Tuning a nanobody against a CENP-V/GFA domain protein

The target is a CENP-V/GFA domain-containing protein from the bacterial phylum Pseudomonadota, and the sequence used here may be just one domain of it. The binder is a 119-residue nanobody. Every structure and binding effect described below is a computed prediction, with no measurement behind it.

Target sequence: MIYRGACHCGAVHAEYETNQPVRLRHDGCGFCSSRGVKSASDPEGRLTLTSSQSFNRYRFGHKTTDFLICPDCGTYVATHMQGPHGPIGVINVVGLQIGALKHLPATLTSLEGESAEERLMRRAARWTPMTLREIGR

Starting nanobody: QLQLQESGPGLVKPSETLSLTCTVSGGSVLSENTVGGWIRQPPGKGLEWIGHIFQSGRASYEPSLENRVTISVDTSKNQFSLKLSSVTAADTAVYYCARIDFEEARHHRGQGTLVTVSS

Here is the predicted structure of the unmutated complex.
């Protein structure tokens, strides 16, 4: 199954490929909760982001991942970091207006007390292999 | 409450196999929405992911270690294990086991065990 979406202004397009049922989650952090983020990932899937411009890359907290933001409309679209086998990330299905997914219920996820070691293992096991295509760079 | 305990030799000679066991108590070693795995921290360096294993026995490893590392699970002993062959001084580190439960958003980690590779 391939799910497609775009940011509000259309500068960023996403293709999310997964053979698993999509299960959405809310992260309880202030960044995600203030934006109504619903997140998905599949370690066996594929995420491709294509942008006509360079992303704004925001980091906070432990500063271990980029939150990719459209420079024109300000939409947060996905996380991005280097994983053990290449780039990995988590898609924001609400920000990308993925109609098949954005209305599905999401489960609240709390990572209270997570150590740096546990975070590394979780992301390596759960996040989606991804490719960024920044056209005009 | 789930608890994890690393066990194994603290000293390993160069060229031998480093072997560690993570014993899980207070619950199942792994379930459908969990992974068990190993992370290490060499002296003065950052954390390094070694690999993880699903309940199914499917494993994934750090590419630079892939030809020397095996992670396995033994449900009858409620354990999962690490074997790292052909060790050198570069493999000296504190080794941690961890169990990540995606469904409950809870994680469990051992306290870590120092393994020194020395002739």
């Amino acid at each position: 199954m391939i799910y497609r979406g775009a940011c509000h202004c259309g500068a960023v397009h996403a293709e999310y490929e997964t053979n698993q049922p999509v299960r959405l989650r809310h992260d309880g952090c202030g960044f995600c909760s203030s934006r109504g983020v619903k997140s998905a990932s599949d370690p066996e899937g594929r995420l491709t982001l294509t942008s006509s411009q360079s992303f704004n890359r925001y980091r906070f907290g432990h500063k271990t991942t980029d939150f990719l933001i459209c420079p024109d409309c300000g939409t947060y679209v996905a996380t991005h970091m280097q994983g053990p086998h290449g780039p990995i990330g988590v898609i924001n299905v609400v920000g990308l207006q993925i109609g098949a997914l954005k209305h599905l219920p999401a489960t609240l996820t709390s990572l209270e007390g997570e150590s740096a070691e546990e975070r590394l293992m979780r992301r390596a096991a759960r996040w989606t292999p991804m490719t960024l295509r920044e056209i005009g760079r | 409450q789930l608890q994890l305990q690393e066990s194994g030799p603290g000293l390993v000679k160069p060229s031998e196999t480093l072997s560690l066991t993570c014993t899980v108590s207070g619950g199942s070693v792994l379930s459908e929405n969990t992974v068990g795995g190993w992370i290490r921290q060499p002296p003065g360096k950052g954390l390094e992911w070694i690999g993880h294993i699903f309940q199914s026995g499917r494993a994934s490893y750090e590419p630079s270690l892939e030809n020397r590392v095996t992670i396995s699970v033994d449900t009858s002993k409620n354990q999962f294990s690490l074997k790292l062959s052909s060790v050198t001084a570069a493999d000296t580190a504190v080794y941690y086991c961890a169990r990540i439960d995606f469904e409950e958003a809870r994680h469990h980690r051992g306290q870590g065990t120092l393994v020194t590779v020395s002739s």

The site centers on a helix near the target's C-terminus, spanning roughly A116 to R126. It offers acidic side chains (E117, E118), nonpolar ones (L120, M121, A124, A125) and basic ones (R122, R126). Around it lie target loops carrying E44, P84 and H85, and the stretch from L108 to S115.

In the starting model, the nanobody lays framework residues I39, L47, W49 and R109 against this helix, along with V35 from CDR1, H52 from CDR2, and A98, I100, F102 and H107 from CDR3. Numbering is sequential along each chain and follows no antibody scheme. Each step makes one mutation in the template, meaning the best design so far.

We begin with A105D in CDR3, which is predicted to be beneficial for binding to the target. The alanine only grazes target residues T109, S110 and L111, while the aspartate settles against T109. More happens elsewhere: the nanobody's H108 and R109 gain backbone hydrogen bonds to the target's E118, and its Y96 meets E117. The benefit may therefore come from a better seating of this whole region on the helix. A105D joins the template.

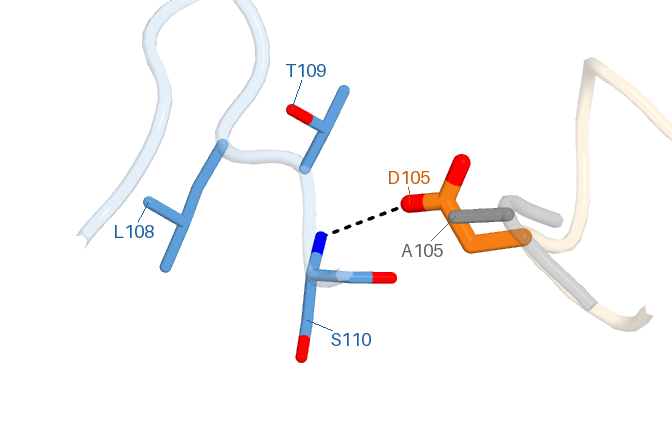
A105D beside target residues L108, T109 and S110, with the old side chain in gray, the new one in orange and the target's residues in blue. In every panel, a dashed line is a polar contact in that particular model; the discussion ignores those that don't recur across predictions.

Relative to the template, F102W in CDR3 makes the modelled interaction weaker. The phenylalanine lies against R122, A125 and R126 at the end of the target helix, and the tryptophan keeps only R126. The larger ring probably cannot sit as snugly there, and a new contact between nanobody R109 and target S115 does not make up the difference.

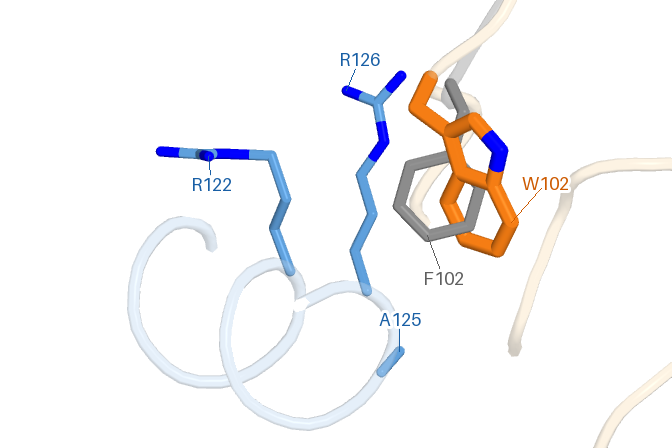
F102W with target residues R122, A125 and R126.

Our model estimates that V35A, in CDR1, greatly diminishes binding. Valine rests on the target's A125, and with alanine in its place the nanobody can no longer be placed reliably on the target. A125 has only a methyl group to offer, so the binder may need valine's reach to close the gap.

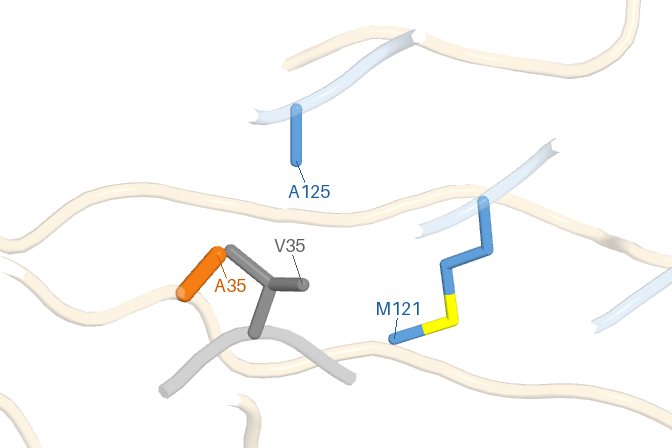
V35A with target residues M121 and A125.

The next step evaluates V35M at the same position. This nanobody is expected to bind far more weakly than the template. Again no dependable complex emerges, so there are no new contacts to inspect. With both a shorter and a longer nonpolar side chain faring badly, valine's compact, branched shape seems to matter, either against the target's A125 or within the nanobody itself.

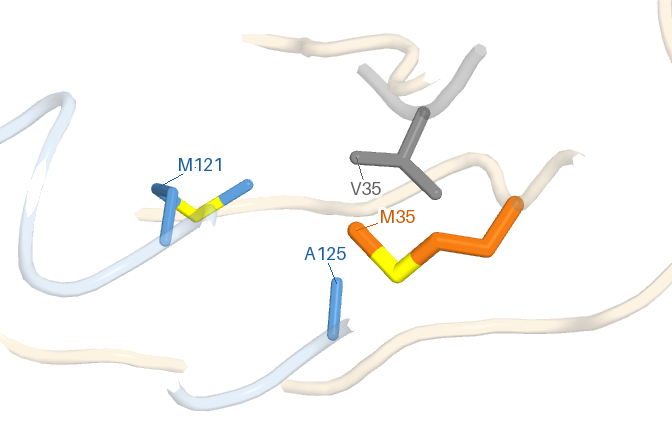
V35M with target residues M121 and A125.

For predicted binding, the neighboring CDR1 mutation T34I is highly detrimental. The threonine has no consistent contact with the target, yet replacing it leaves the binding mode unresolved. Interface contacts do not explain this. One possibility is that threonine's hydroxyl or smaller size helps CDR1 keep its shape.

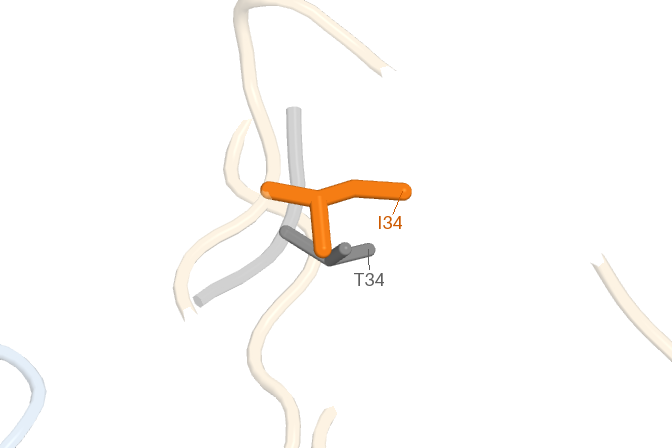
T34I, with no target residue near enough to be shown.

Compared with the template, D105L in CDR3 makes the computed interaction much weaker. Leucine keeps the aspartate's contact with target T109 and adds S110 and L111. Elsewhere there are gains, including a hydrogen bond from nanobody S60 to target H85, but framework residues I39, W49 and Y96 lose touch with the target's L120, H85 and E117, respectively. Extra nonpolar contact at this edge may come at the expense of the framework's fit.

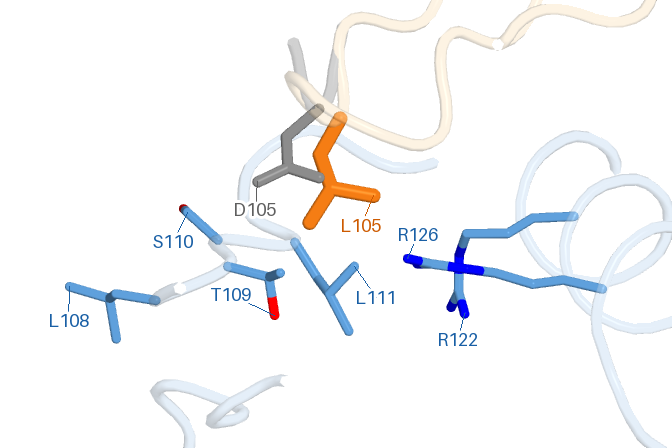
D105L with the target's L108 to L111, R122 and R126.

The model estimates that H107Y, also in CDR3, reduces binding. Histidine sits against the target's E114 and E118, whereas tyrosine leaves E114 to lie along E117, E118 and M121. Nanobody H108 loses its backbone hydrogen bond to E118, and Y96 and I100 lose contact with E117 and E118, respectively. New contacts with the target's P43, E44 and H85 do not compensate. The smaller, polar histidine ring appears better suited to this acidic patch.

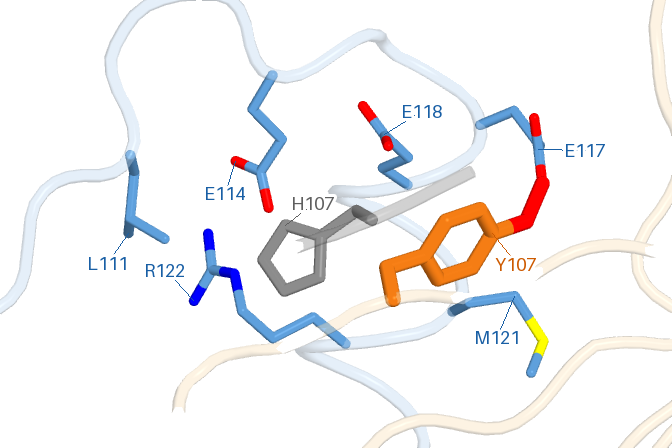
H107Y among target residues L111, E114, E117, E118, M121 and R122.

We next evaluate H52E in CDR2, and this binder is predicted to bind much more weakly than the template. Glutamate retains histidine's contacts with target M121 and A125, adds A124, and even forms a hydrogen bond with the backbone of A125. Among the shifts elsewhere, nanobody W49 parts from target H85, and R109 no longer lies against E117. These changes do not readily account for so large a drop. A plausible cause is the cost of pulling a carboxylate out of water and onto a nonpolar surface.

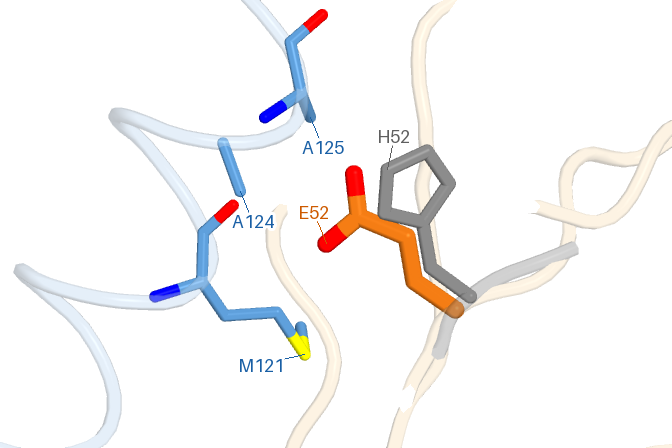
H52E with target residues M121, A124 and A125.

For binding to the target, D105G in CDR3 is modelled as detrimental. Glycine gives up the contact with target T109 and merely brushes S110. The backbone hydrogen bonds from nanobody H108 and R109 to target E118, which arrived with the aspartate, disappear, as does the contact between W49 and target H85. Glycine's flexibility may loosen the end of CDR3.

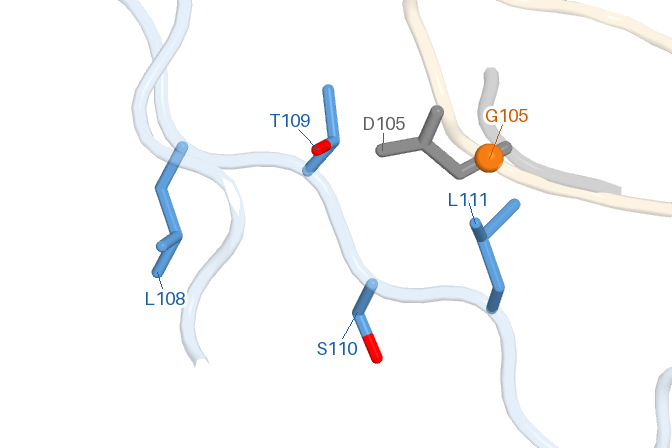
D105G beside target residues L108 to L111.

Relative to the template, D105R weakens the predicted interaction. Arginine still reaches the target's T109, but it brings a positive charge close to the target's R126. Nanobody S60 and H107 gain hydrogen bonds to H85 and E114, respectively, while W49 loses H85. Repulsion likely contributes to the loss, which suggests that aspartate's negative charge is part of its advantage here.

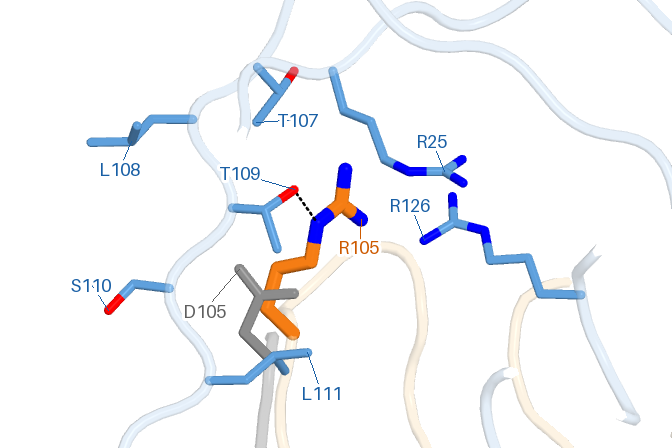
D105R with the target's R25, T107 to L111 and R126.

By our model's estimate, I100D in CDR3 sharply diminishes binding. Isoleucine sits in the middle of the interface against target residues E118, M121 and R122, and the aspartate variant yields no trustworthy bound structure. R122 might look like a salt-bridge partner, but aspartate would also take nonpolar cover away from M121 and put a negative charge near E118.

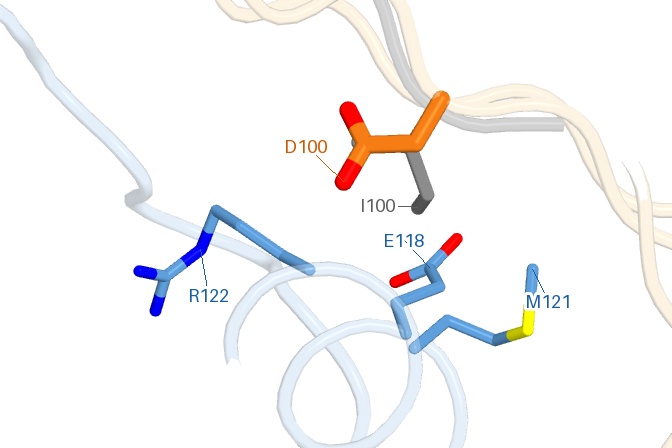
I100D with target residues E118, M121 and R122.

The following step tests H52F in CDR2. This nanobody is computed to bind far more weakly than the template. Histidine's contacts with target M121 and A125 give way to a complex too uncertain to interpret. Those partners are nonpolar, yet phenylalanine joins glutamate as a poor substitute, so the position probably depends on histidine's particular size and polarity.

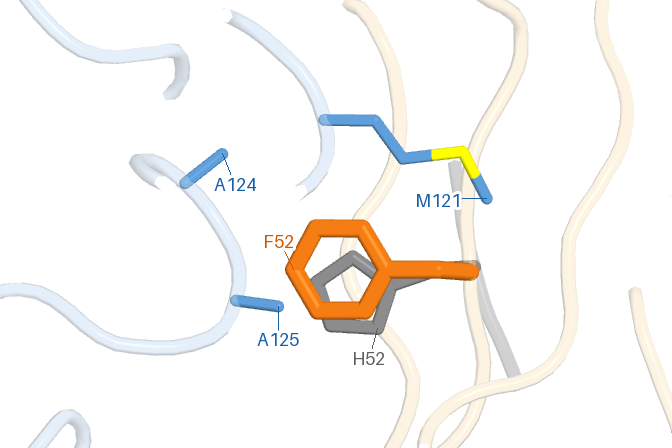
H52F with target residues M121, A124 and A125.

Back in CDR3, I100W is predicted to be very detrimental to binding. Where isoleucine nestles among the target's E118, M121 and R122, tryptophan leaves the model without a convincing arrangement of the two proteins. The ring is probably too bulky. Together with I100D, this suggests that the position needs both nonpolar character and moderate size.

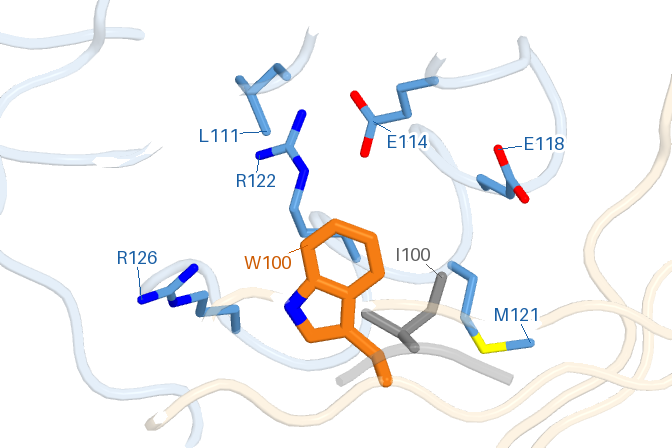
I100W among target residues L111, E114, E118, M121, R122 and R126.

Against the template, Y61L in CDR2 makes the expected interaction much weaker. Tyrosine and leucine both make a backbone hydrogen bond to the target's H85, so the direct contact does not explain the result. Farther off, nanobody R58 and A98 gain contacts, but I39 loses target L120, I100 loses E118, and H108 loses its hydrogen bond to E118. The tyrosine ring may support the nanobody's binding face from within.

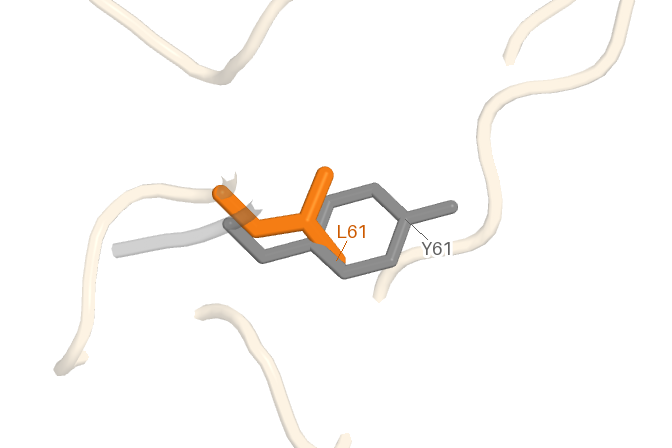
Y61L, with no target residue close enough to appear.

Our model estimates that E104T, in CDR3, boosts binding. Neither glutamate nor threonine makes a lasting contact with the target, and no contacts change elsewhere, so they offer no explanation. Removing a negative charge next to the nanobody's D105, or adding a branched side chain that restricts the loop, could help, but both ideas are conjecture. E104T joins A105D in the template.

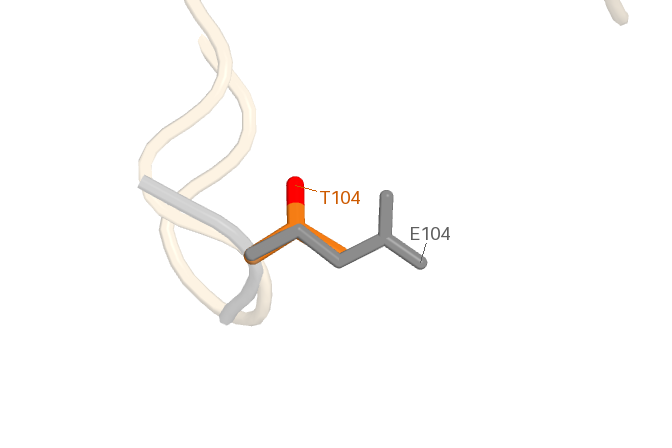
E104T, with no target residue within drawing range.

We then evaluate F54Y in CDR2. This binder is predicted to bind about as strongly as the updated template. Phenylalanine only skims the target's A125, and tyrosine skims both A125 and P43. The added hydroxyl seems to have little to do at this fringe of the interface, and the template keeps F54.

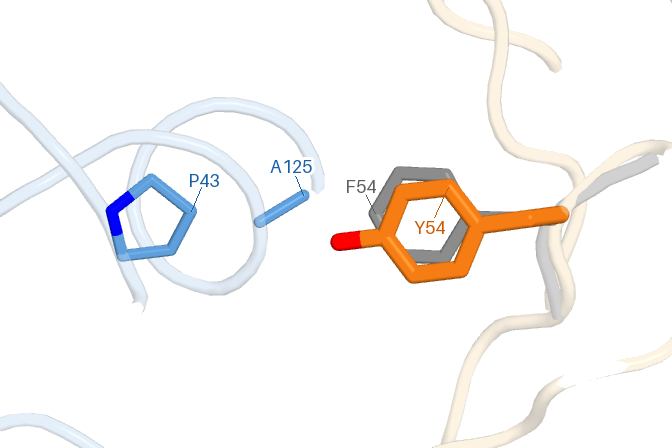
F54Y with target residues P43 and A125.

For modelled binding, H107L in CDR3 is strongly detrimental. In the current template, histidine touches the target's E114, E118 and R122, and leucine keeps only E118. Nanobody I39, H52 and Y96 also lose contacts along the helix. Target R126 gains a salt bridge with D105 and a backbone hydrogen bond with F102, but these do not rescue the design. Like tyrosine, leucine lets go of E114, supporting the idea that these charged surroundings suit a compact polar ring.

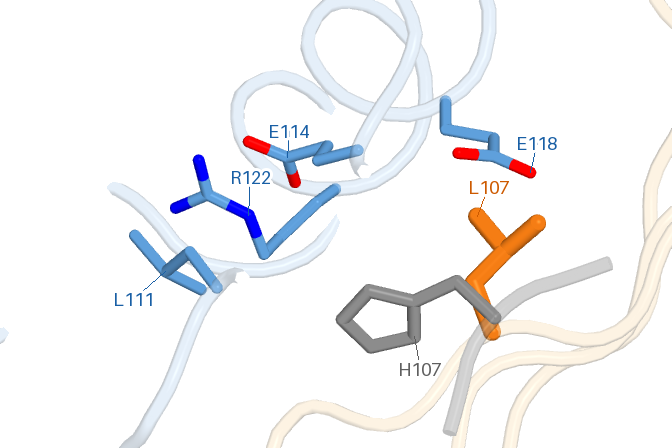
H107L with target residues L111, E114, E118 and R122.

Relative to the template, D105P in CDR3 makes the predicted interaction far weaker. Proline trades the target's T109 for S110 and L111. Nanobody H52, H107 and R109 lose their close fit against M121, R122 and E117, respectively, although S60 and H107 gain hydrogen bonds. Proline removes the negative charge and constrains the backbone, which may shift CDR3 out of its preferred position.

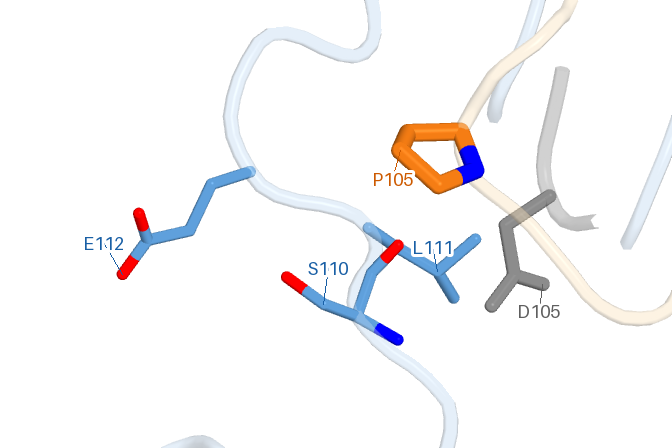
D105P, with the old binder overlaid on the new pose, beside target residues S110, L111 and E112.

The best design overall is E104T/A105D. Its predicted binding is far better than that of the starting nanobody, although the modelled interface carries only moderate confidence.

Final nanobody: QLQLQESGPGLVKPSETLSLTCTVSGGSVLSENTVGGWIRQPPGKGLEWIGHIFQSGRASYEPSLENRVTISVDTSKNQFSLKLSSVTAADTAVYYCARIDFETDRHHRGQGTLVTVSS

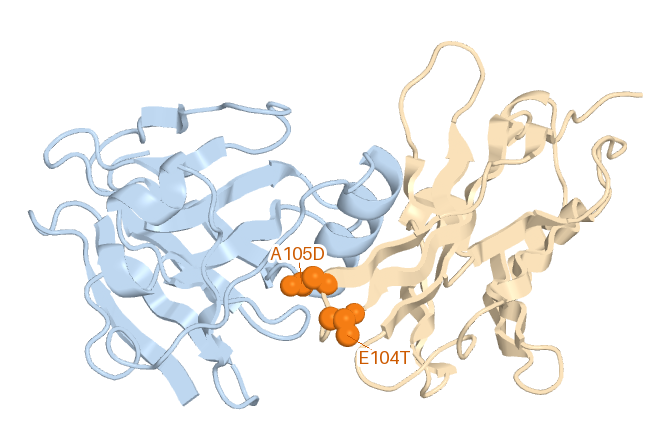
The whole final complex, with the target in pale blue, the nanobody in pale orange and the side chains changed by E104T/A105D as orange spheres.

For this target, the predictions favor a closely fitted cover over the helix face around M121 and A125. On the nanobody, that means compact, branched nonpolar side chains at V35 and I100, histidine at 52, and phenylalanine in preference to tryptophan at 102. Framework residues I39, L47, W49 and P63 extend the cover along the helix and onto the target's P84 and H85, while R58 and R109 form salt bridges with the target's E44 and E117. No mutation tests those framework and salt-bridge roles.

Toward the end of CDR3, the predictions favor polar residues: threonine at 104, aspartate at 105 beside the target's T109, and histidine at 107 against E114 and E118, with the backbone of H108 and R109 hydrogen bonded to E118. They also favor keeping T34 and Y61, whose value is not evident from side-chain contacts with the target.

The changes they disfavor are extra bulk or negative charge over the nonpolar face, a trimmed side chain at 35, and greasy, positive, very flexible or rigid replacements at 105. Several designs gain a hydrogen bond or salt bridge and still lose predicted affinity, so a new contact needs to be weighed against what happens to the fit along the whole helix.